The nanobody (VHH) studied here covers a mostly helical surface of its target, a Rap1a immunity protein domain-containing protein from a Gammaproteobacteria bacterium. The patch mixes hydrophobic and charged side chains and extends into neighbouring loops.

Target sequence: MRRKGLLKWTLAALLISSAHSAKALNATRCVFLAKAYEFHLQDPATLSQSQAFDAAFFLGYVAGFVGAERSFTLPRESTLADWADIVGRFAKTHPELHDRSRAECVFKALTEAFQQA

Starting nanobody: QVQLVESGGGLVQAGGSLRLSCAASGRTYSLLAMGWFRQAPGKEREFVAAIKLISGTTYYADSVKGRFTISRDNAKNTVYLQMNSLKPEDTAVYYCAASPLASGNLGDEKLYKYWGQGTQVTVSS

Numbering is sequential along each chain rather than by an antibody scheme. Each variant is made from and compared with the template, the best design so far. All structures and outcomes are computed from models of the interface, not measured.

## Variant 1: Y114F

Problem: Is Y114F, in CDR3, predicted to be harmful or helpful?

Solution: Harmful, apparently. The mutation removes a hydroxyl, but neither ring touches the target consistently, so the contacts leave this unexplained. The template keeps tyrosine.

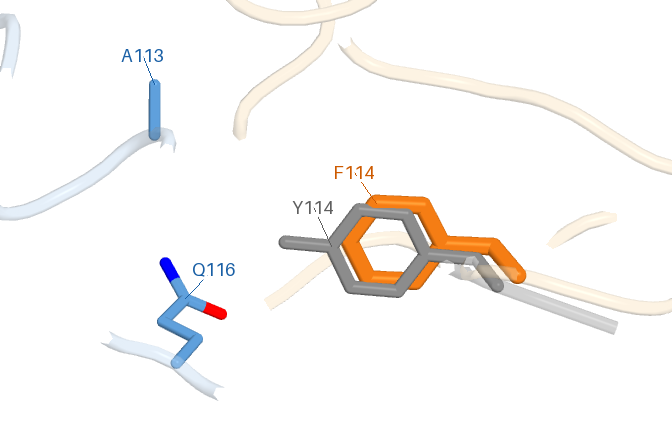
Y114F is shown with the old side chain gray, the new one orange, and target Ala113 and Gln116 blue. Only one of the repeated predictions is pictured each time, with dashes for its possible hydrogen bonds; only those that persist from model to model count as bonds in the text.

## Variant 2: Y29F

Problem: In predicted binding, is the CDR1 variant Y29F an improvement or a regression?

Solution: An improvement, and it becomes the template. Binder Tyr29 lies against target Ile86, Arg89, Phe90 and His94, with a backbone hydrogen bond to Arg89. Phenylalanine preserves all this and adds target Ala109. Tyrosine's hydrogen bond to target Glu112 disappears, as does one from binder Lys113 to the target's Gln115 backbone. A fully nonpolar ring may suit this largely hydrophobic pocket enough to outweigh both losses.

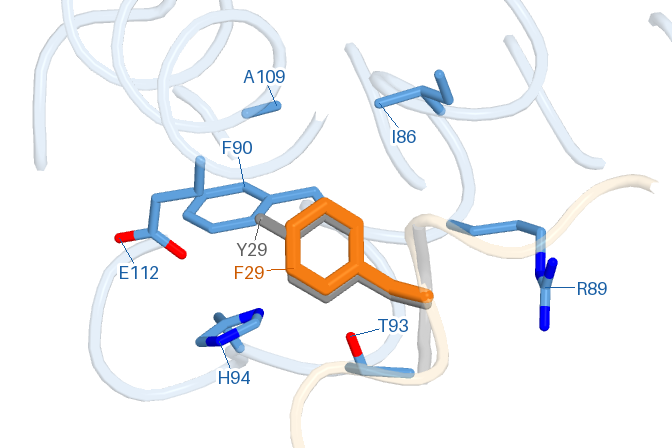
Y29F is shown with target Ile86, Arg89, Phe90, His94, Ala109 and Glu112.

## Variant 3: F29D

Problem: Is F29D modelled as affinity-enhancing, affinity-reducing or affinity-neutral?

Solution: Strongly affinity-reducing. The variant cannot be placed reliably on the target. A short, charged aspartate probably cannot replace the ring against target Ile86 and Phe90, so the binder keeps Phe29.

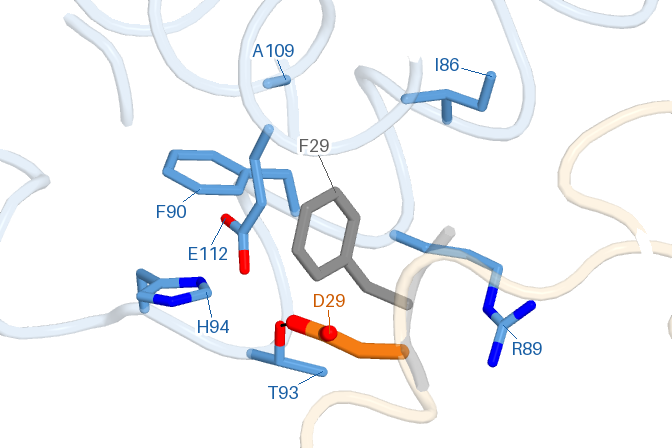
F29D is shown with target Ile86, Arg89, Phe90 and Glu112.

## Variant 4: P100W

Problem: Say CDR3 carries P100W. Gain, loss or no real change in predicted binding?

Solution: A large loss, so proline stays. Binder Pro100 rests against target Phe114, whereas the tryptophan variant has no dependable bound structure. The bulky indole may not fit, or the loop may need proline's rigidity.

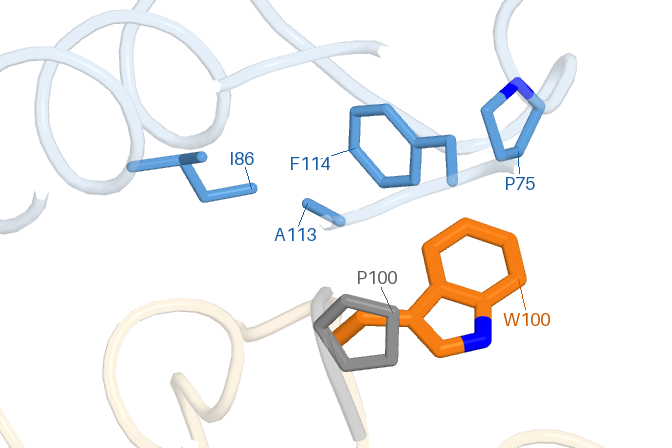
P100W is shown with target Pro75, Ile86, Ala113 and Phe114.

## Variant 5: L101Y

Problem: How would modelled binding shift if CDR3 took on L101Y?

Solution: It would likely weaken sharply. Binder Leu101 touches target Ser78 and Phe114; with tyrosine, the binding arrangement becomes uncertain. A longer, polar-tipped ring may fit this space poorly. Leucine remains.

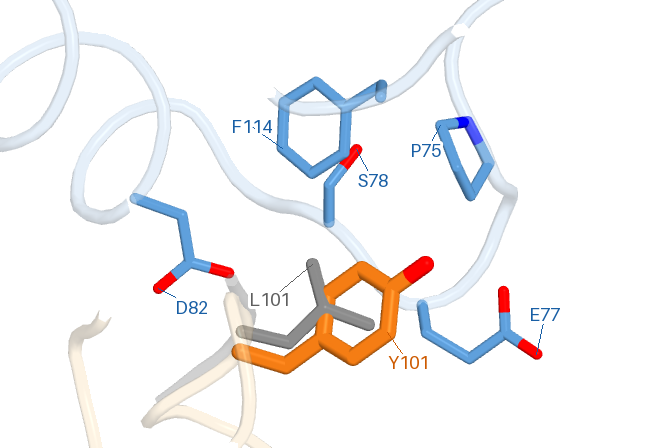
L101Y is shown with target Ser78, Asp82 and Phe114.

## Variant 6: S103Y

Problem: Is S103Y, in CDR3, expected to be harmful or helpful?

Solution: Very harmful, apparently, so serine stays. Binder Ser103 hydrogen-bonds to target Thr79 and Asp82, while the variant yields no trustworthy complex. Tyrosine also has a hydroxyl, but probably holds it too far out for these partners.

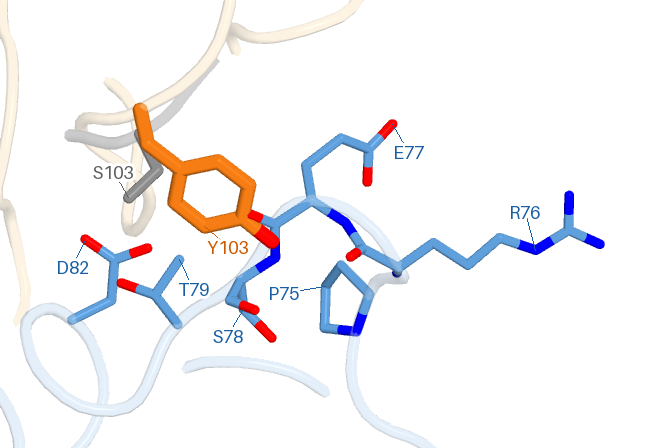
S103Y is overlaid on the template's pose, with target Ser78, Thr79 and Asp82.

## Variant 7: T57S

Problem: Is the CDR2 variant T57S a predicted improvement or regression?

Solution: Neither; it performs on par, and the template is unchanged. Neither residue has a lasting target contact, which may be why losing a methyl group matters little.

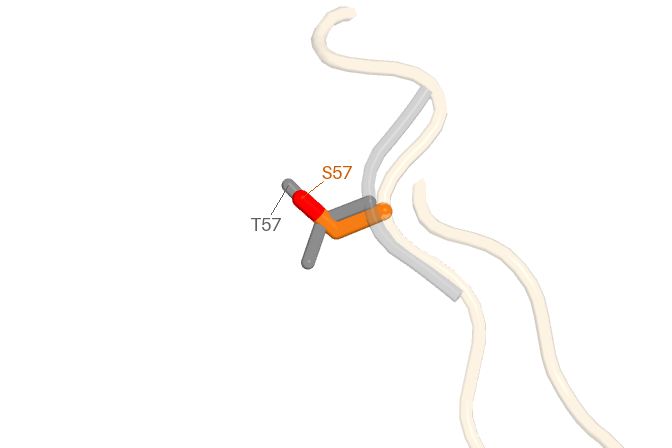
T57S is shown with no target residue close enough to draw.

## Variant 8: L31A

Problem: Does L31A, in CDR1, enhance, reduce or preserve computed affinity?

Solution: It greatly reduces it and is dropped. Both residues hydrogen-bond to target Arg89 through their backbone, but neighbouring contacts change. Binder Arg27 stops packing against target Glu112, binder Thr28 loses its backbone bond to target Arg89, and binder Phe29 loses target Ile86. Binder Pro100 does gain target Ala113. Leucine's bulk may help hold CDR1 in shape.

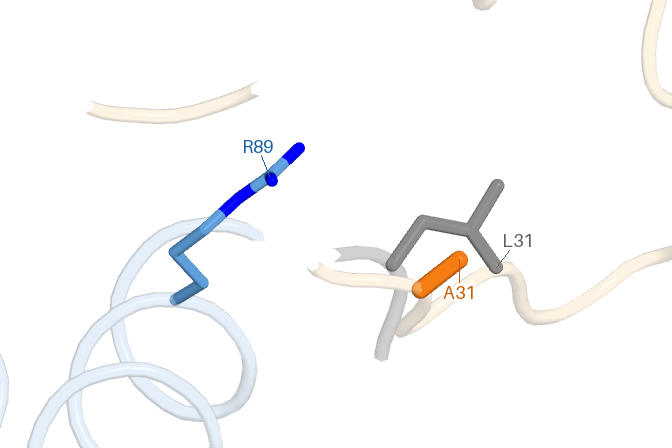
L31A is shown with target Arg89.

## Variant 9: I54F

Problem: Say we put I54F into CDR2. Gain, loss or no real change in expected binding?

Solution: A large loss. Binder Ile54 leans on target Arg89, and phenylalanine leaves the nanobody's placement unresolved. The larger ring may crowd the target helix. Isoleucine is retained.

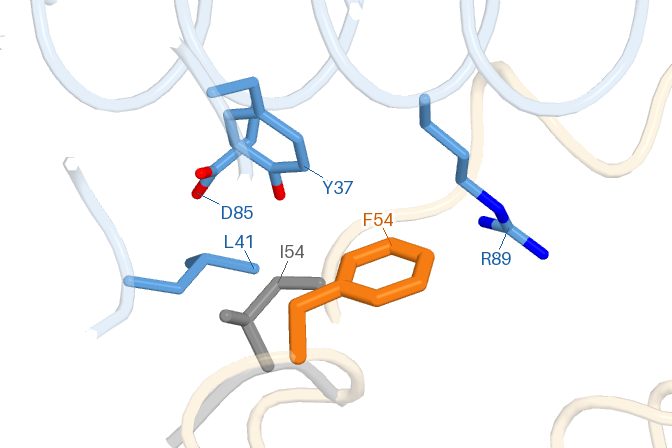
I54F is shown with target Tyr37, Leu41, Asp85 and Arg89.

## Variant 10: L32G

Problem: How would predicted binding shift with L32G in CDR1?

Solution: It would likely weaken greatly, so leucine stays. Binder Leu32 sits against target Asp82, Asp85 and Ile86, while the glycine variant finds no convincing fit. Removing the side chain probably leaves a gap and may loosen the loop.

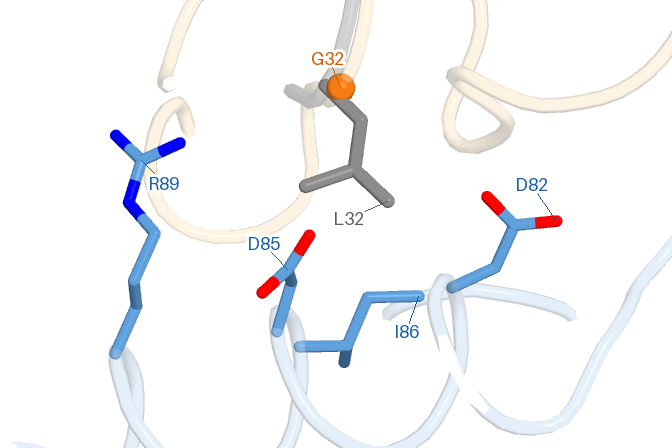
L32G is shown with target Asp82, Asp85, Ile86 and Arg89.

## Variant 11: L31I

Problem: Is L31I harmful or helpful in the model?

Solution: Helpful, apparently, and it joins Y29F in the template. The backbone bond to target Arg89 persists, while binder Ile54 loses its contact with that arginine. These contacts do not explain the gain; isoleucine, branching closer to the backbone, may brace CDR1 better.

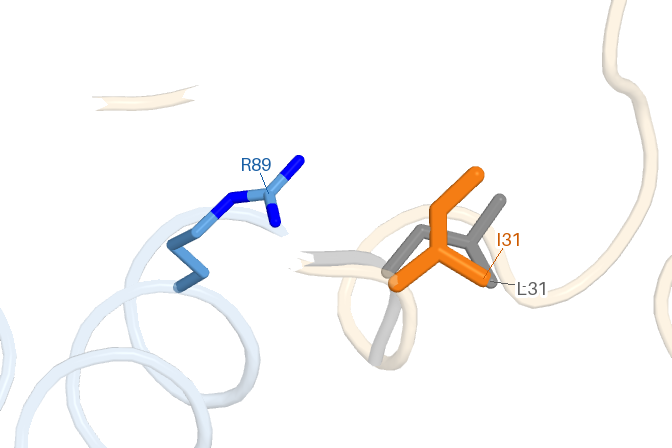
L31I is shown with target Arg89.

## Variant 12: F29R

Problem: In computed binding, is F29R an improvement or a regression over the template?

Solution: A severe regression, so phenylalanine stays. Its contacts, including target Ile86, Phe90 and Ala109, give way to an ill-defined complex. Arginine fails as aspartate does, suggesting that this pocket disfavors either charge.

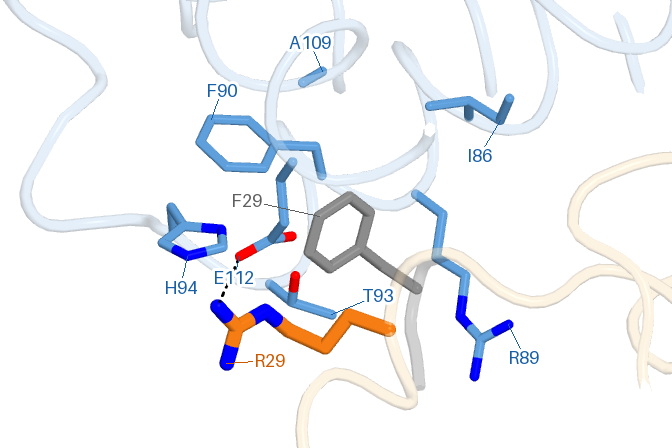
F29R is shown with target Ile86, Arg89, Phe90 and Ala109.

## Variant 13: G107S

Problem: Is G107S, in CDR3, predicted to be affinity-enhancing, affinity-reducing or affinity-neutral?

Solution: Affinity-neutral. Neither residue engages the target steadily, and the loop seems to tolerate a small side chain here. The template keeps glycine.

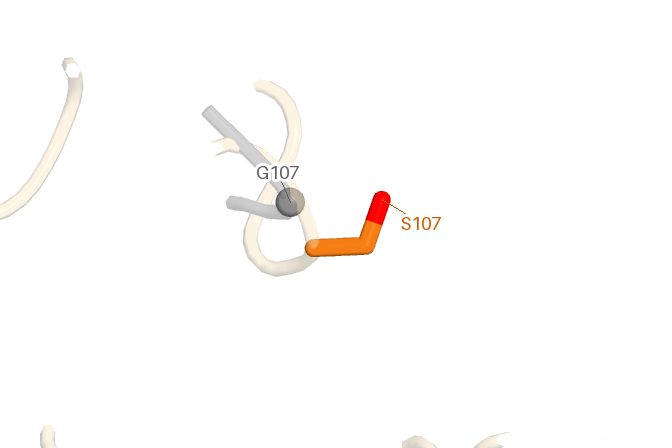
G107S is shown with no target residue close enough to draw.

## Variant 14: I31Q

Problem: Say the binder carries I31Q. Gain, loss or no real change in modelled binding?

Solution: Loss, so isoleucine remains. Glutamine keeps the backbone bond to target Arg89, and binder Phe29 gains contact with target Glu112. However, binder Thr28 loses its backbone bond to that arginine, as with L31A. This suggests that supporting CDR1 takes hydrophobic character as well as size.

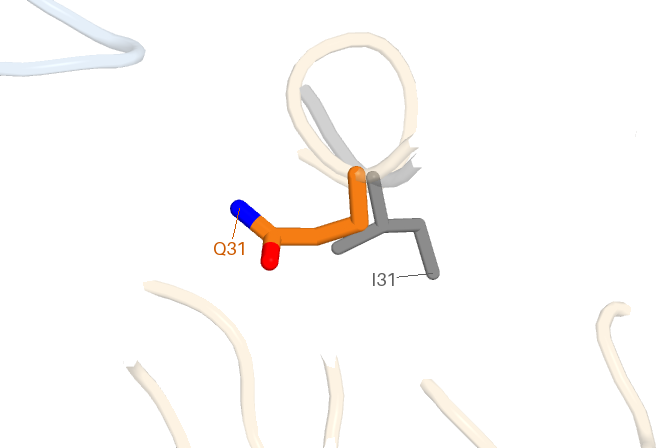
I31Q is shown with no target residue close enough to draw.

## Variant 15: L101E

Problem: How would predicted binding shift if the binder took on L101E?

Solution: It would likely weaken markedly, so leucine stays. Binder Leu101 contacts target Glu77, Ser78, Asp82 and Phe114 in this template. Glutamate touches target Pro75 and Ser78 and hydrogen-bonds to the latter's backbone, but leaves Phe114 and brings a negative charge near Asp82. Repulsion and lost hydrophobic packing probably outweigh the new bond.

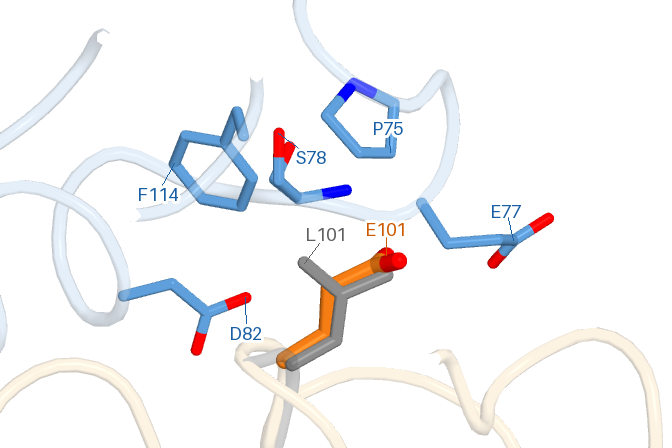
L101E is shown with target Pro75, Glu77, Ser78, Asp82 and Phe114.

## Variant 16: L32D

Problem: Is L32D predicted to be harmful or helpful?

Solution: Very harmful, apparently, and it is dropped. Leucine covers target Asp82, Asp85 and Ile86, whereas aspartate gives no reliable bound model. Like glycine, it probably sacrifices nonpolar packing, and the two target acids may also repel it.

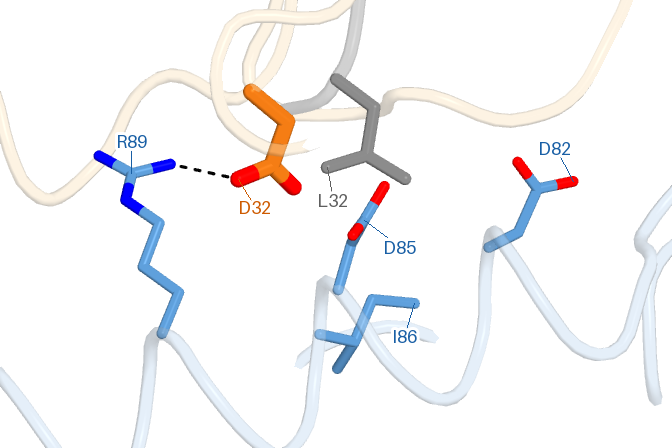
L32D is shown with target Asp82, Asp85, Ile86 and Arg89.

## What the predictions favor

The best design carries Y29F and L31I. It has a confidently modelled interface and is predicted to bind better than the starting nanobody.

Final sequence: QVQLVESGGGLVQAGGSLRLSCAASGRTFSILAMGWFRQAPGKEREFVAAIKLISGTTYYADSVKGRFTISRDNAKNTVYLQMNSLKPEDTAVYYCAASPLASGNLGDEKLYKYWGQGTQVTVSS

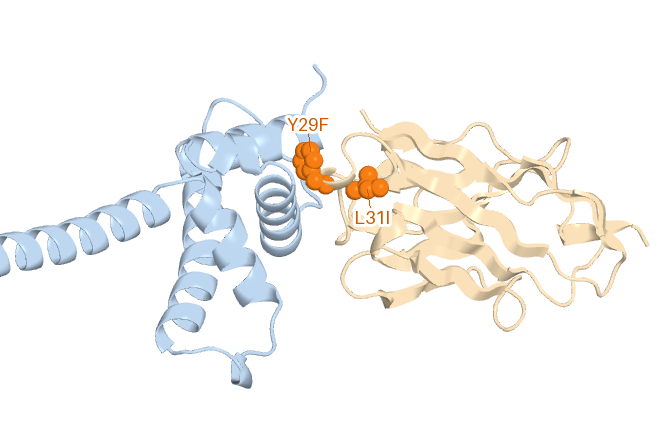
The final complex is shown with the target pale blue, the binder pale orange, and binder Phe29 and Ile31 as orange spheres.

CDR1 and CDR3 carry most of the modelled interface. In CDR1, the predictions favor phenylalanine at 29 for the pocket around target Ile86 and Phe90, leucine at 32 against the same helix, and a branched hydrophobic residue at 31, preferably isoleucine. Backbone bonds to target Arg89 and a salt bridge from binder Arg27 to target Glu112 accompany this packing.

In CDR3, they favor proline at 100 and leucine at 101 against target Phe114, with a small serine at 103 hydrogen-bonding to target Thr79 and Asp82. In CDR2, isoleucine suits position 54.

The predictions argue against charge at binder positions 29, 32 and 101, aromatic bulk at 54, 100, 101 and 103, and very small residues at 31 and 32. Even beside the target's acidic residues, they favor well-fitted nonpolar side chains.